A phenylalanine sits among methionines and tyrosines on a largely helical face of the target, an Hpt domain-containing protein from an unclassified Asticcacaulis. The binder is a 73-residue minibinder. All structures and binding effects described here are computed, not measured.

The target, possibly one domain of the full protein: MEAQLLDPHAVDEARALFKHKFPTMAGYYFEDSEGYIANIRDAVAARDVSQIVTPAHTLKSSSRQMGAALVSGLAKDIEATARAQVEAGTADMNDFTTMLSRLEQAFSDTRNAYPDA

The starting binder: PSRAERGARPLLRVIRRAGNGDLYELFEDVHRVMEEAMREAAESDDGDEEEVSDLDTAFLSRISWFFRDFQSQ

Predicted complex (target, then binder):
């Protein structure tokens, strides 16, 4: 069973919380998330697993709040993989290739489907 | 206090001094919700330090978004 693209309950909670500012906050979320994904992409390209952890952690957390459930789940998987490699002292970028590709697609799909205020 | 709490207090004060009561009330509500969530996560018997870290990080993101909105005013 594929994870949902959006968690409608979480989207509704974010809308209720931010009220009239919801479109503004969603805009900032997408701007920031684009940057976190770029940071992950750059870290994979540089084969620097330790640089994956923080942007993946931040993306996971903010995406969950905004109801971007698929992005959040993929970021969680990337974060967990990166932390395990840091702990093991390894850096195997093969573990990230599919997850990163899915993350890029999920983010694009989320931006296209995300409700306007 | 958490990083999110340390970031939230100065912003609340700045928004209040600027006289933007609408933004202040909204941010105060967001702060209260997150403060409660962080407290509940920290008191959990399952000892989920990751959940506390996730909430702190998410709250910092919210603070940064409010700060940007405040600056755009």
């Amino acid at each position: 069973m594929e994870a949902q693209l959006l968690d409608p309950h979480a989207v509704d909670e974010a809308r209720a919380l931010f009220k009239h500012k919801f479109p503004t906050m969603a805009g900032y979320y997408f701007e920031d998330s684009e940057g976190y994904i770029a940071n992950i992409r750059d870290a994979v390209a540089a084969r620097d697993v330790s640089q994956i952890v923080t942007p993946a952690h931040t993306l996971k957390s903010s995406s969950r709040q905004m109801g971007a459930a698929l992005v959040s789940g993929l970021a969680k998987d990337i974060e967990a993989t990166a932390r395990a490699q840091v702990e093991a002292g390894t850096a195997d970028m093969n573990d990230f290739t599919t997850m990163l590709s899915r993350l890029e697609q999920a983010f694009s799909d989320t931006r296209n489907a995300y409700p306007d205020a | 206090p958490s990083r999110a709490e340390r970031g939230a207090r100065p912003l609340l004060r700045v928004i209040r001094r600027a006289g933007n009561g609408d933004l202040y009330e909204l941010f105060e509500d967001v702060h209260r919700v997150m403060e409660e969530a962080m407290r509940e996560a920290a008191e959990s018997d399952d000892g989920d330090e990751e959940e506390v870290s996730d909430l702190d990080t998410a709250f910092l993101s919210r603070i940064s978004w409010f700060f940007r909105d405040f600056q755009s005013q």

That phenylalanine is the target's F18, and the binder meets the surface around it with helices 2 and 3. Each design applies one or more swaps to the baseline, the best binder so far, and is compared with it.

What happens with V to T at position 33, in the binder's helix 2?

Result: Predicted binding is improved, and T33 joins the baseline. V33 rests against the target's L17, whereas threonine, similar in shape but more polar, only grazes it. The binder's R62 also stops packing against target Q65. These contacts do not explain the gain.

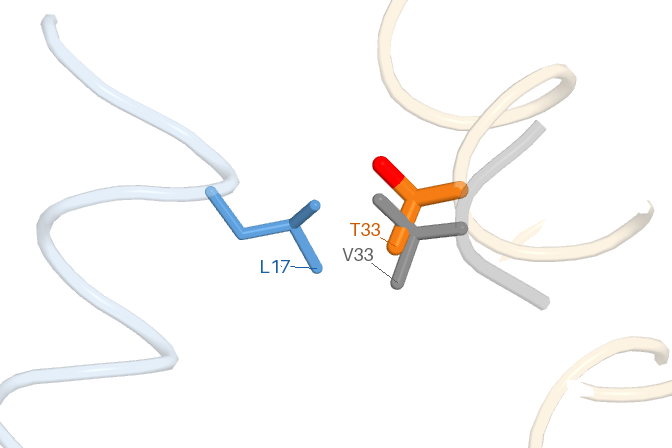
V to T at position 33 beside target L17, with the old side chain gray, the new one orange and target residues blue. Each close-up shows one of several predicted models, with close polar atoms joined by dashes; a bond that most other predictions lack is treated as absent in the text.

How does R to L at position 68, in helix 3, fare?

Result: The swap is predicted to be very damaging. R68 lies against the target's Y28 and forms salt bridges with its E31 and D32. With leucine, no reliable complex emerges, probably because a short, uncharged side chain cannot pair with those acids.

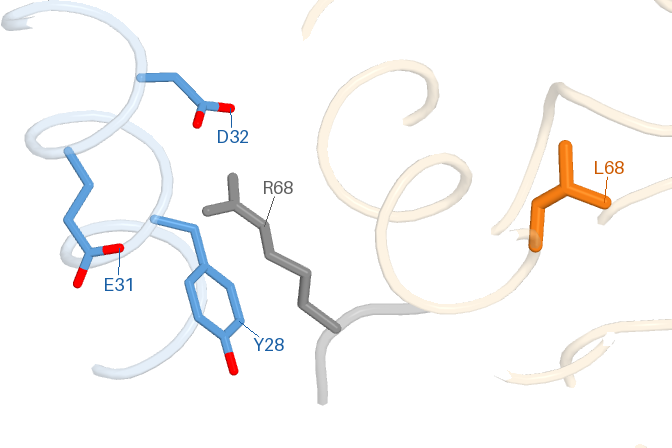
R to L at position 68, overlaid on the earlier pose, with target Y28, E31 and D32.

What about D to M at position 69, next along the helix?

Result: This design is a poorer predicted binder. D69 both touches the target's K21 and pairs with its charge. Methionine keeps the touch and reaches target T24 and M25, but the added packing apparently does not repay the lost salt bridge.

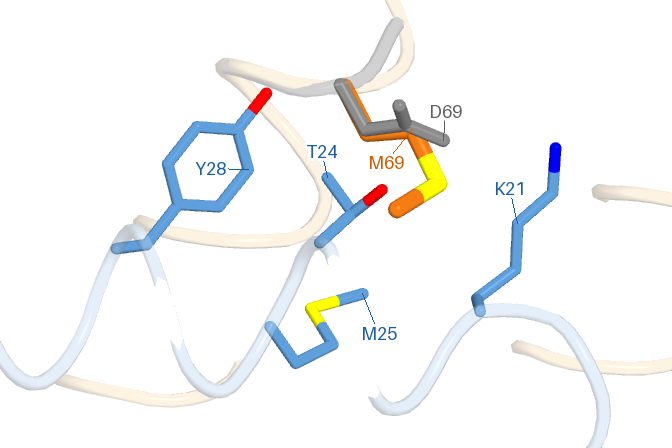
D to M at position 69, with target K21, T24, M25 and Y28.

What comes of R to K at position 62 with W to L at position 65, both in helix 3?

Result: The pair is expected to reduce affinity sharply. R62 contacts the target's L17 and F18 and hydrogen-bonds to its Q65. The binder's W65 nestles among target F18, M25, Y28, Y29, S62 and M66 and hydrogen-bonds to D32. The variant has no dependable placement. Leucine lacks tryptophan's broad ring and hydrogen-bond donor, a plausible cause, though neither swap is tested alone.

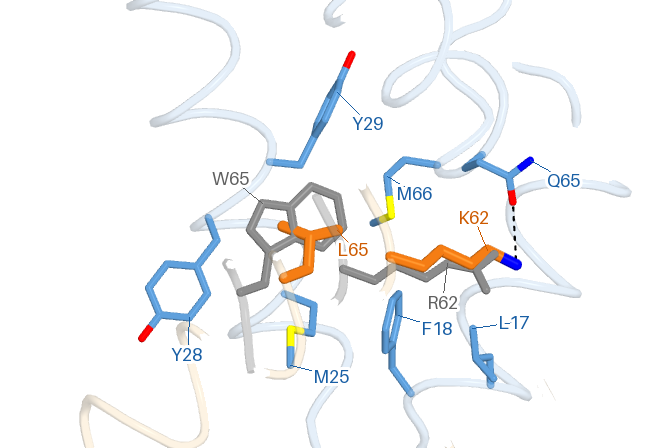
W to L at position 65 and R to K at position 62, with target L17, F18, M25, Y28, Y29, Q65 and M66.

How do S to A at position 44, in a loop, and Q to D at position 71, in helix 3, perform?

Result: Predicted binding is reduced. Neither position keeps steady contact with the target before or after, so the interface offers no explanation.

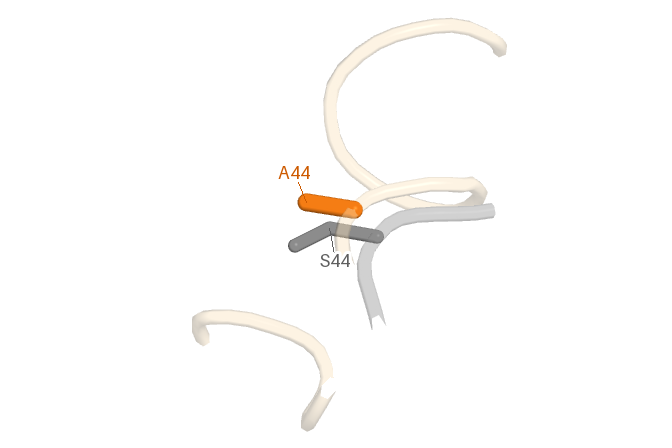
S to A at position 44, with no target residue near enough to draw.

What does R to K at position 68 do?

Result: Predicted binding is greatly reduced. Lysine keeps the positive charge, yet the model cannot settle on a complex. Charge alone seems insufficient: arginine's longer reach and flat guanidinium group may be what lets it span the target's E31 and D32 while lying on Y28.

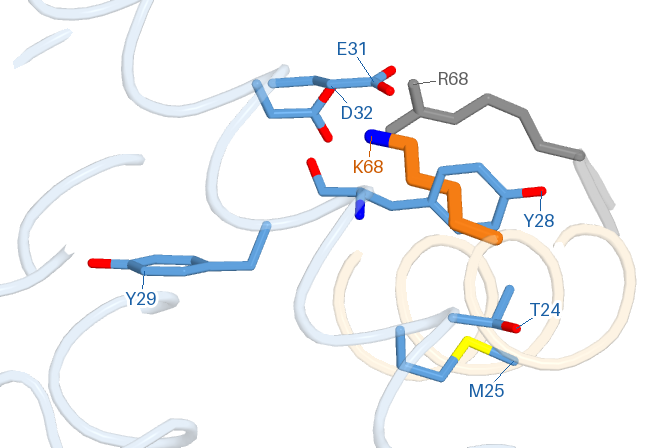
R to K at position 68, overlaid on the earlier pose, with target residues including Y28, E31 and D32.

What follows from V to D at position 30, in helix 2, with D to N at position 69?

Result: This is a much poorer predicted binder, with no trustworthy docking. The first swap puts a charge where V30 meets the target's nonpolar L17, and the second removes the charge that pairs with target K21. Either could be responsible.

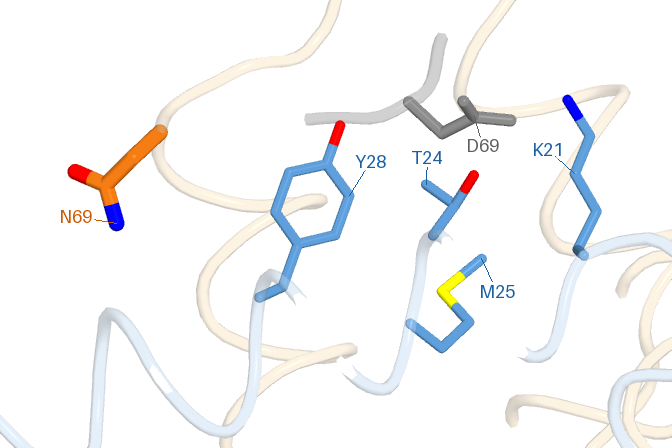
D to N at position 69, overlaid on the earlier pose, with target K21, T24, M25 and Y28.

How does D to P at position 54, in helix 3, turn out?

Result: A large loss of affinity is expected. D54 forms a salt bridge with the target's K60. Proline cannot do so and may also distort the helix, and the binder's position becomes uncertain.

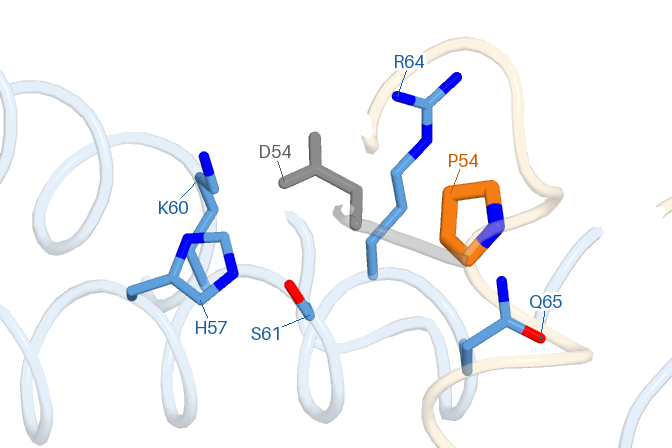
D to P at position 54, overlaid on the earlier pose, with target H57, K60, S61, R64 and Q65.

What about D to P at position 29, in helix 2, with R to L at position 68?

Result: The combination is predicted to be severely damaging, and no credible complex forms. Proline removes the acid that pairs with the target's K19. Leucine at 68 is already very costly alone, however, so the proline's share is unknown.

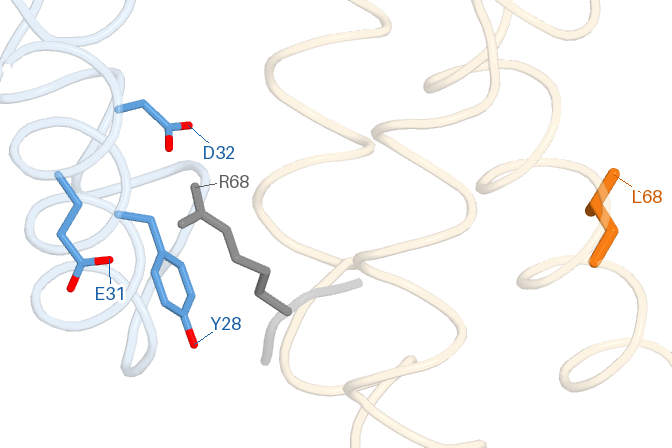
R to L at position 68, overlaid on the earlier pose, with target Y28, E31 and D32.

How do E to D at position 50, in helix 3, and R to Y at position 68 fare?

Result: Predicted binding falls steeply, leaving no reliable pose. E50 pairs with the target's K60, though it also lies near the like-charged target E79, and aspartate shortens its reach. Tyrosine offers no positive charge to target E31 and D32. The effects cannot be separated.

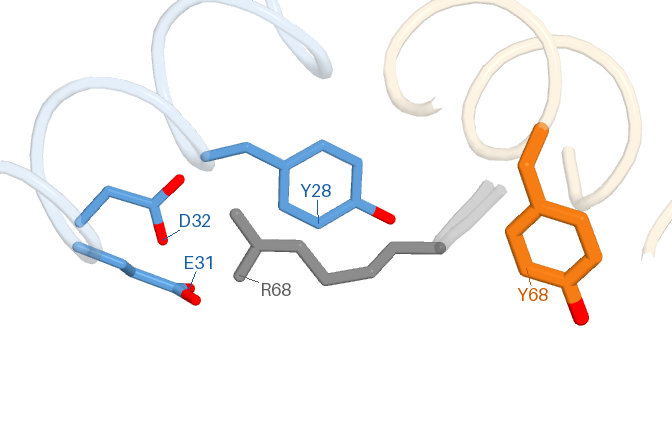
R to Y at position 68, overlaid on the earlier pose, with target Y28, E31 and D32.

What happens with L to I at position 26, in helix 2, and R to F at position 68?

Result: These swaps are expected to reduce affinity greatly, and the docking is unresolved. L26 fits against the target's F18, K19 and K21, where isoleucine would branch closer to the backbone. Losing the arginine's salt bridges could account for the outcome regardless.

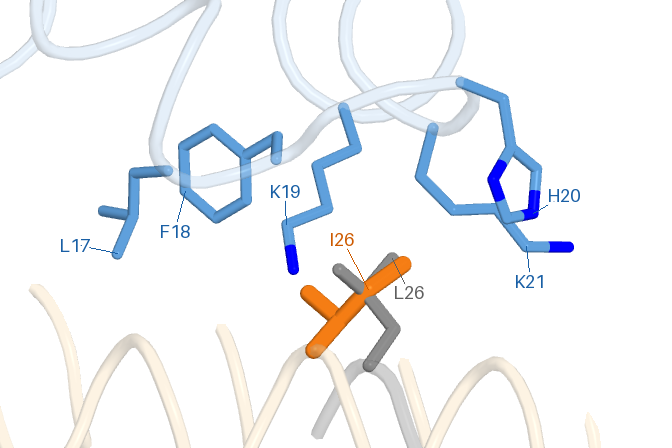
L to I at position 26, with target L17, F18, K19, H20 and K21.

What does L to Y at position 26 do?

Result: The design is a far poorer predicted binder. Tyrosine still meets the target's F18 and K21 and hydrogen-bonds to the F18 backbone, but loses K19. Elsewhere, binder D54 gains a hydrogen bond to target S61, while binder R62 and D69 gain packing on target Q65 and M25, respectively. These additions do not explain the drop, though the ring may fit less well than leucine.

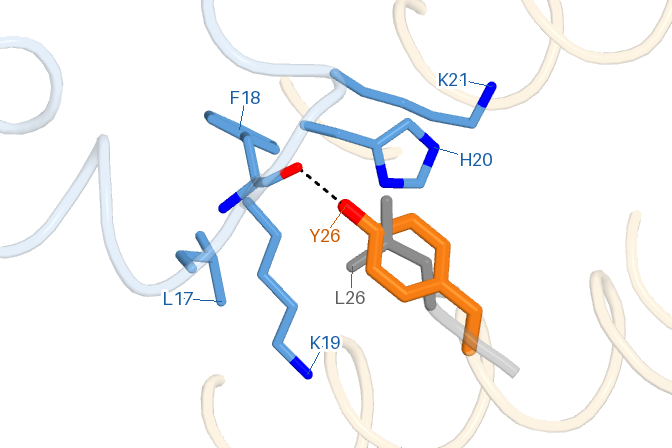
L to Y at position 26, with target L17, F18, K19, H20 and K21.

And L to H at position 26?

Result: Histidine is predicted to be highly damaging, and it yields no convincing complex. Together with tyrosine, this suggests that the patch formed by target F18, K19 and K21 prefers an aliphatic side chain to a flat ring bearing polar atoms.

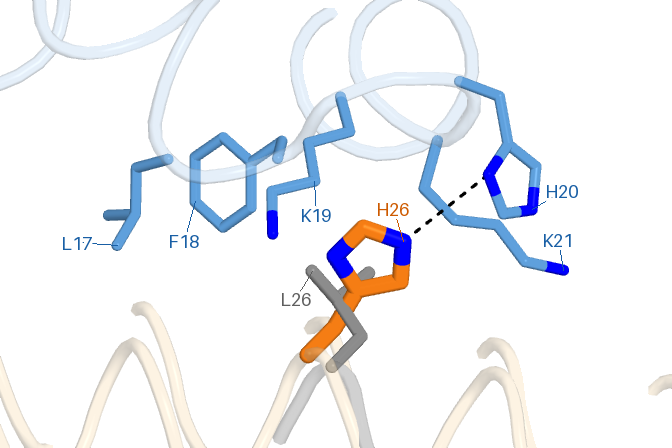
L to H at position 26, with target L17, F18, K19, H20 and K21.

What comes of V to D at position 30 with D to E at position 69?

Result: Predicted binding is much reduced, with no settled pose. Glutamate preserves the charge facing the target's K21, so suspicion falls on the aspartate beside nonpolar target L17, shared with the earlier pairing. Still, glutamate's extra length could also matter.

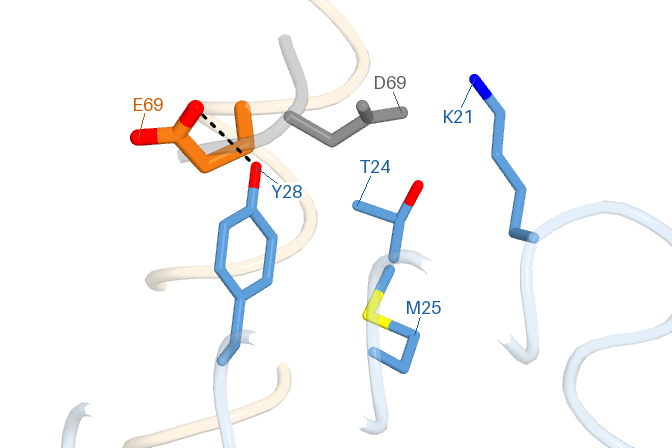
D to E at position 69, with target K21, T24, M25 and Y28.

How does D to S at position 54 perform?

Result: The swap is expected to reduce affinity heavily, and the binder cannot be placed with confidence. Serine is much gentler on a helix than proline, so the likely common cause is the lost salt bridge to target K60.

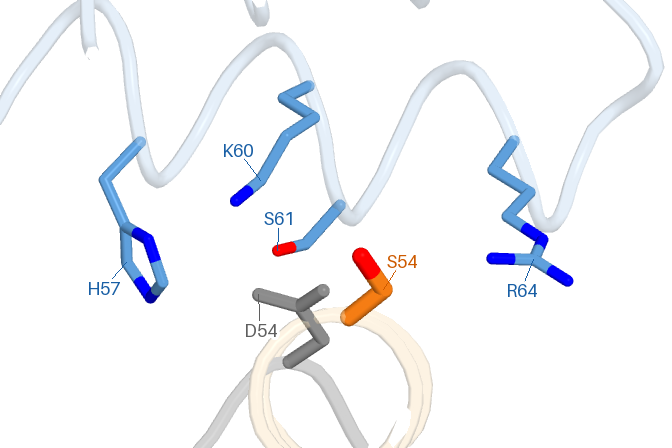
D to S at position 54, overlaid on the earlier pose, with target H57, K60, S61 and R64.

What about R to A at position 39, in helix 2, with R to I at position 62?

Result: Predicted binding is greatly improved, and both swaps enter the baseline. Position 39 has no lasting target contact either way. Isoleucine at 62 gives up arginine's contact with target L17 and its hydrogen bond to Q65, keeping F18. A compact nonpolar group may suit that ring better than a charged one, but the alanine, which favors helices, may contribute too.

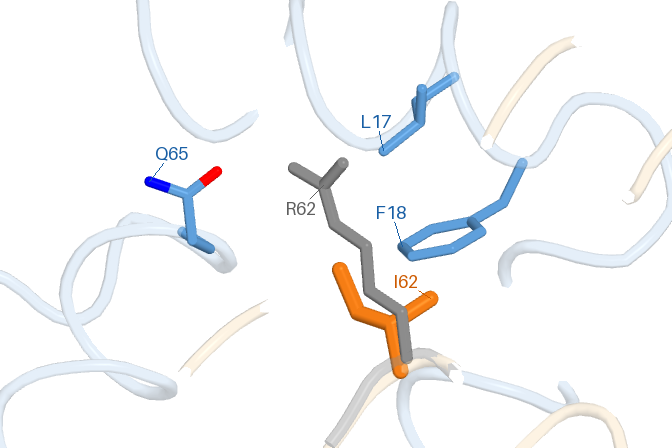
R to I at position 62, with target L17, F18 and Q65.

How do L to S at position 55, in helix 3, and D to M at position 69 turn out?

Result: This design is a poorer predicted binder. Serine loses leucine's faint contact with target Q65. Methionine spreads over target K21, T24, M25 and Y28 but forfeits the salt bridge, a likely cost given its earlier result alone. New hydrogen bonds from binder S53 and D54 to target H57 and S61, and packing of binder I62 on target Q65, do not compensate.

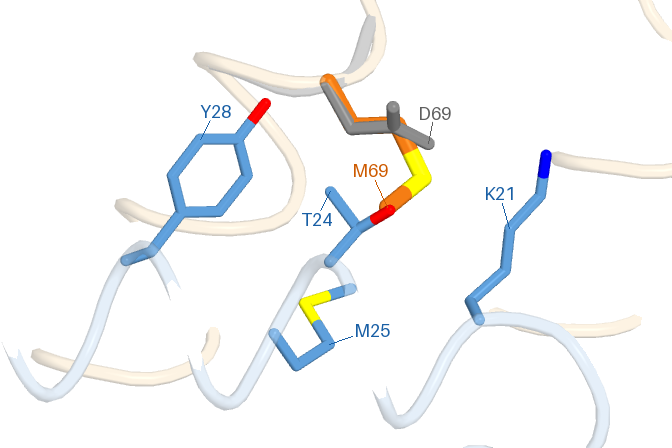
D to M at position 69, with target K21, T24, M25 and Y28.

What follows from L to T at position 23, in helix 2, with I to V at position 62?

Result: The pair is predicted to be strongly damaging. Threonine loses leucine's light touch on target K21, while the smaller valine still meets target F18. Binder V30 and D69 gain contact with target F18 and T24, respectively. Less nonpolar bulk may be the cause, but the contacts do not single out either swap.

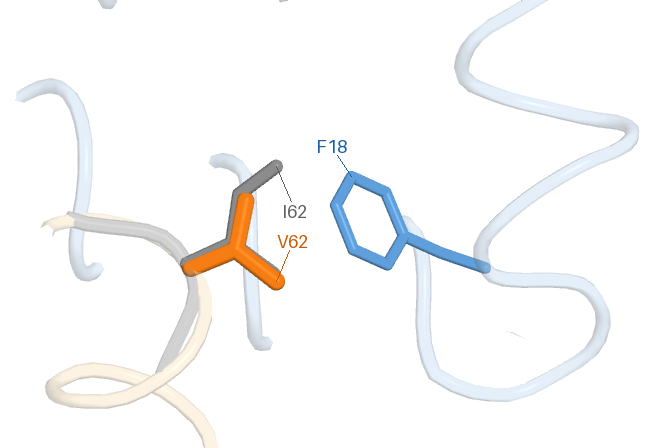
I to V at position 62, with target F18.

The best design carries V to T at position 33, R to A at position 39 and R to I at position 62. It is a far better predicted binder than the start, with a confidently modelled interface.

Its sequence: PSRAERGARPLLRVIRRAGNGDLYELFEDVHRTMEEAMAEAAESDDGDEEEVSDLDTAFLSIISWFFRDFQSQ

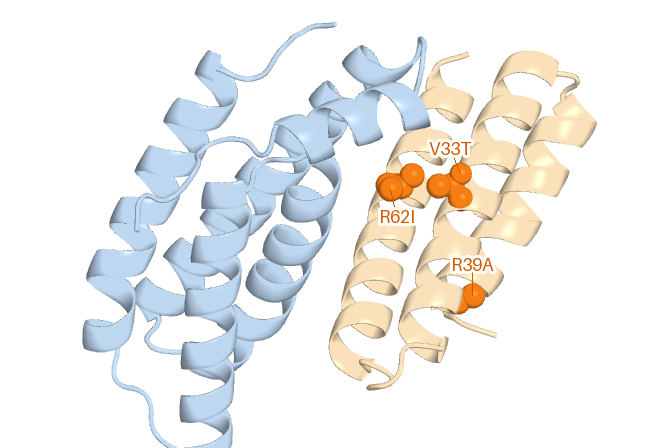
The final complex, with the target pale blue, the binder pale orange and side chains that differ from the start as orange spheres.

What does this target want from a binder? The predictions favor nonpolar cover around its F18, supplied by binder L26, I62, W65 and F66, with the tryptophan also reaching the neighboring methionines and tyrosines. Binder V30 and T33 sit against target L17, and binder T57 and A58 meet the helix bearing target H57 and S61. The evidence for I62, W65 and V30 comes only from paired swaps, and positions 57, 58 and 66 are untested.

Around this core, the predictions favor matched charges: arginine at 68 for target E31 and D32, and aspartates at 54 and 69 for target K60 and K21. Binder D29 and E50 add salt bridges to target K19 and K60, though neither is tested alone. The models argue against replacing R68, even with lysine, against polar rings at 26, against trading a salt bridge for extra packing at 69 and, less certainly, against a charge at 30.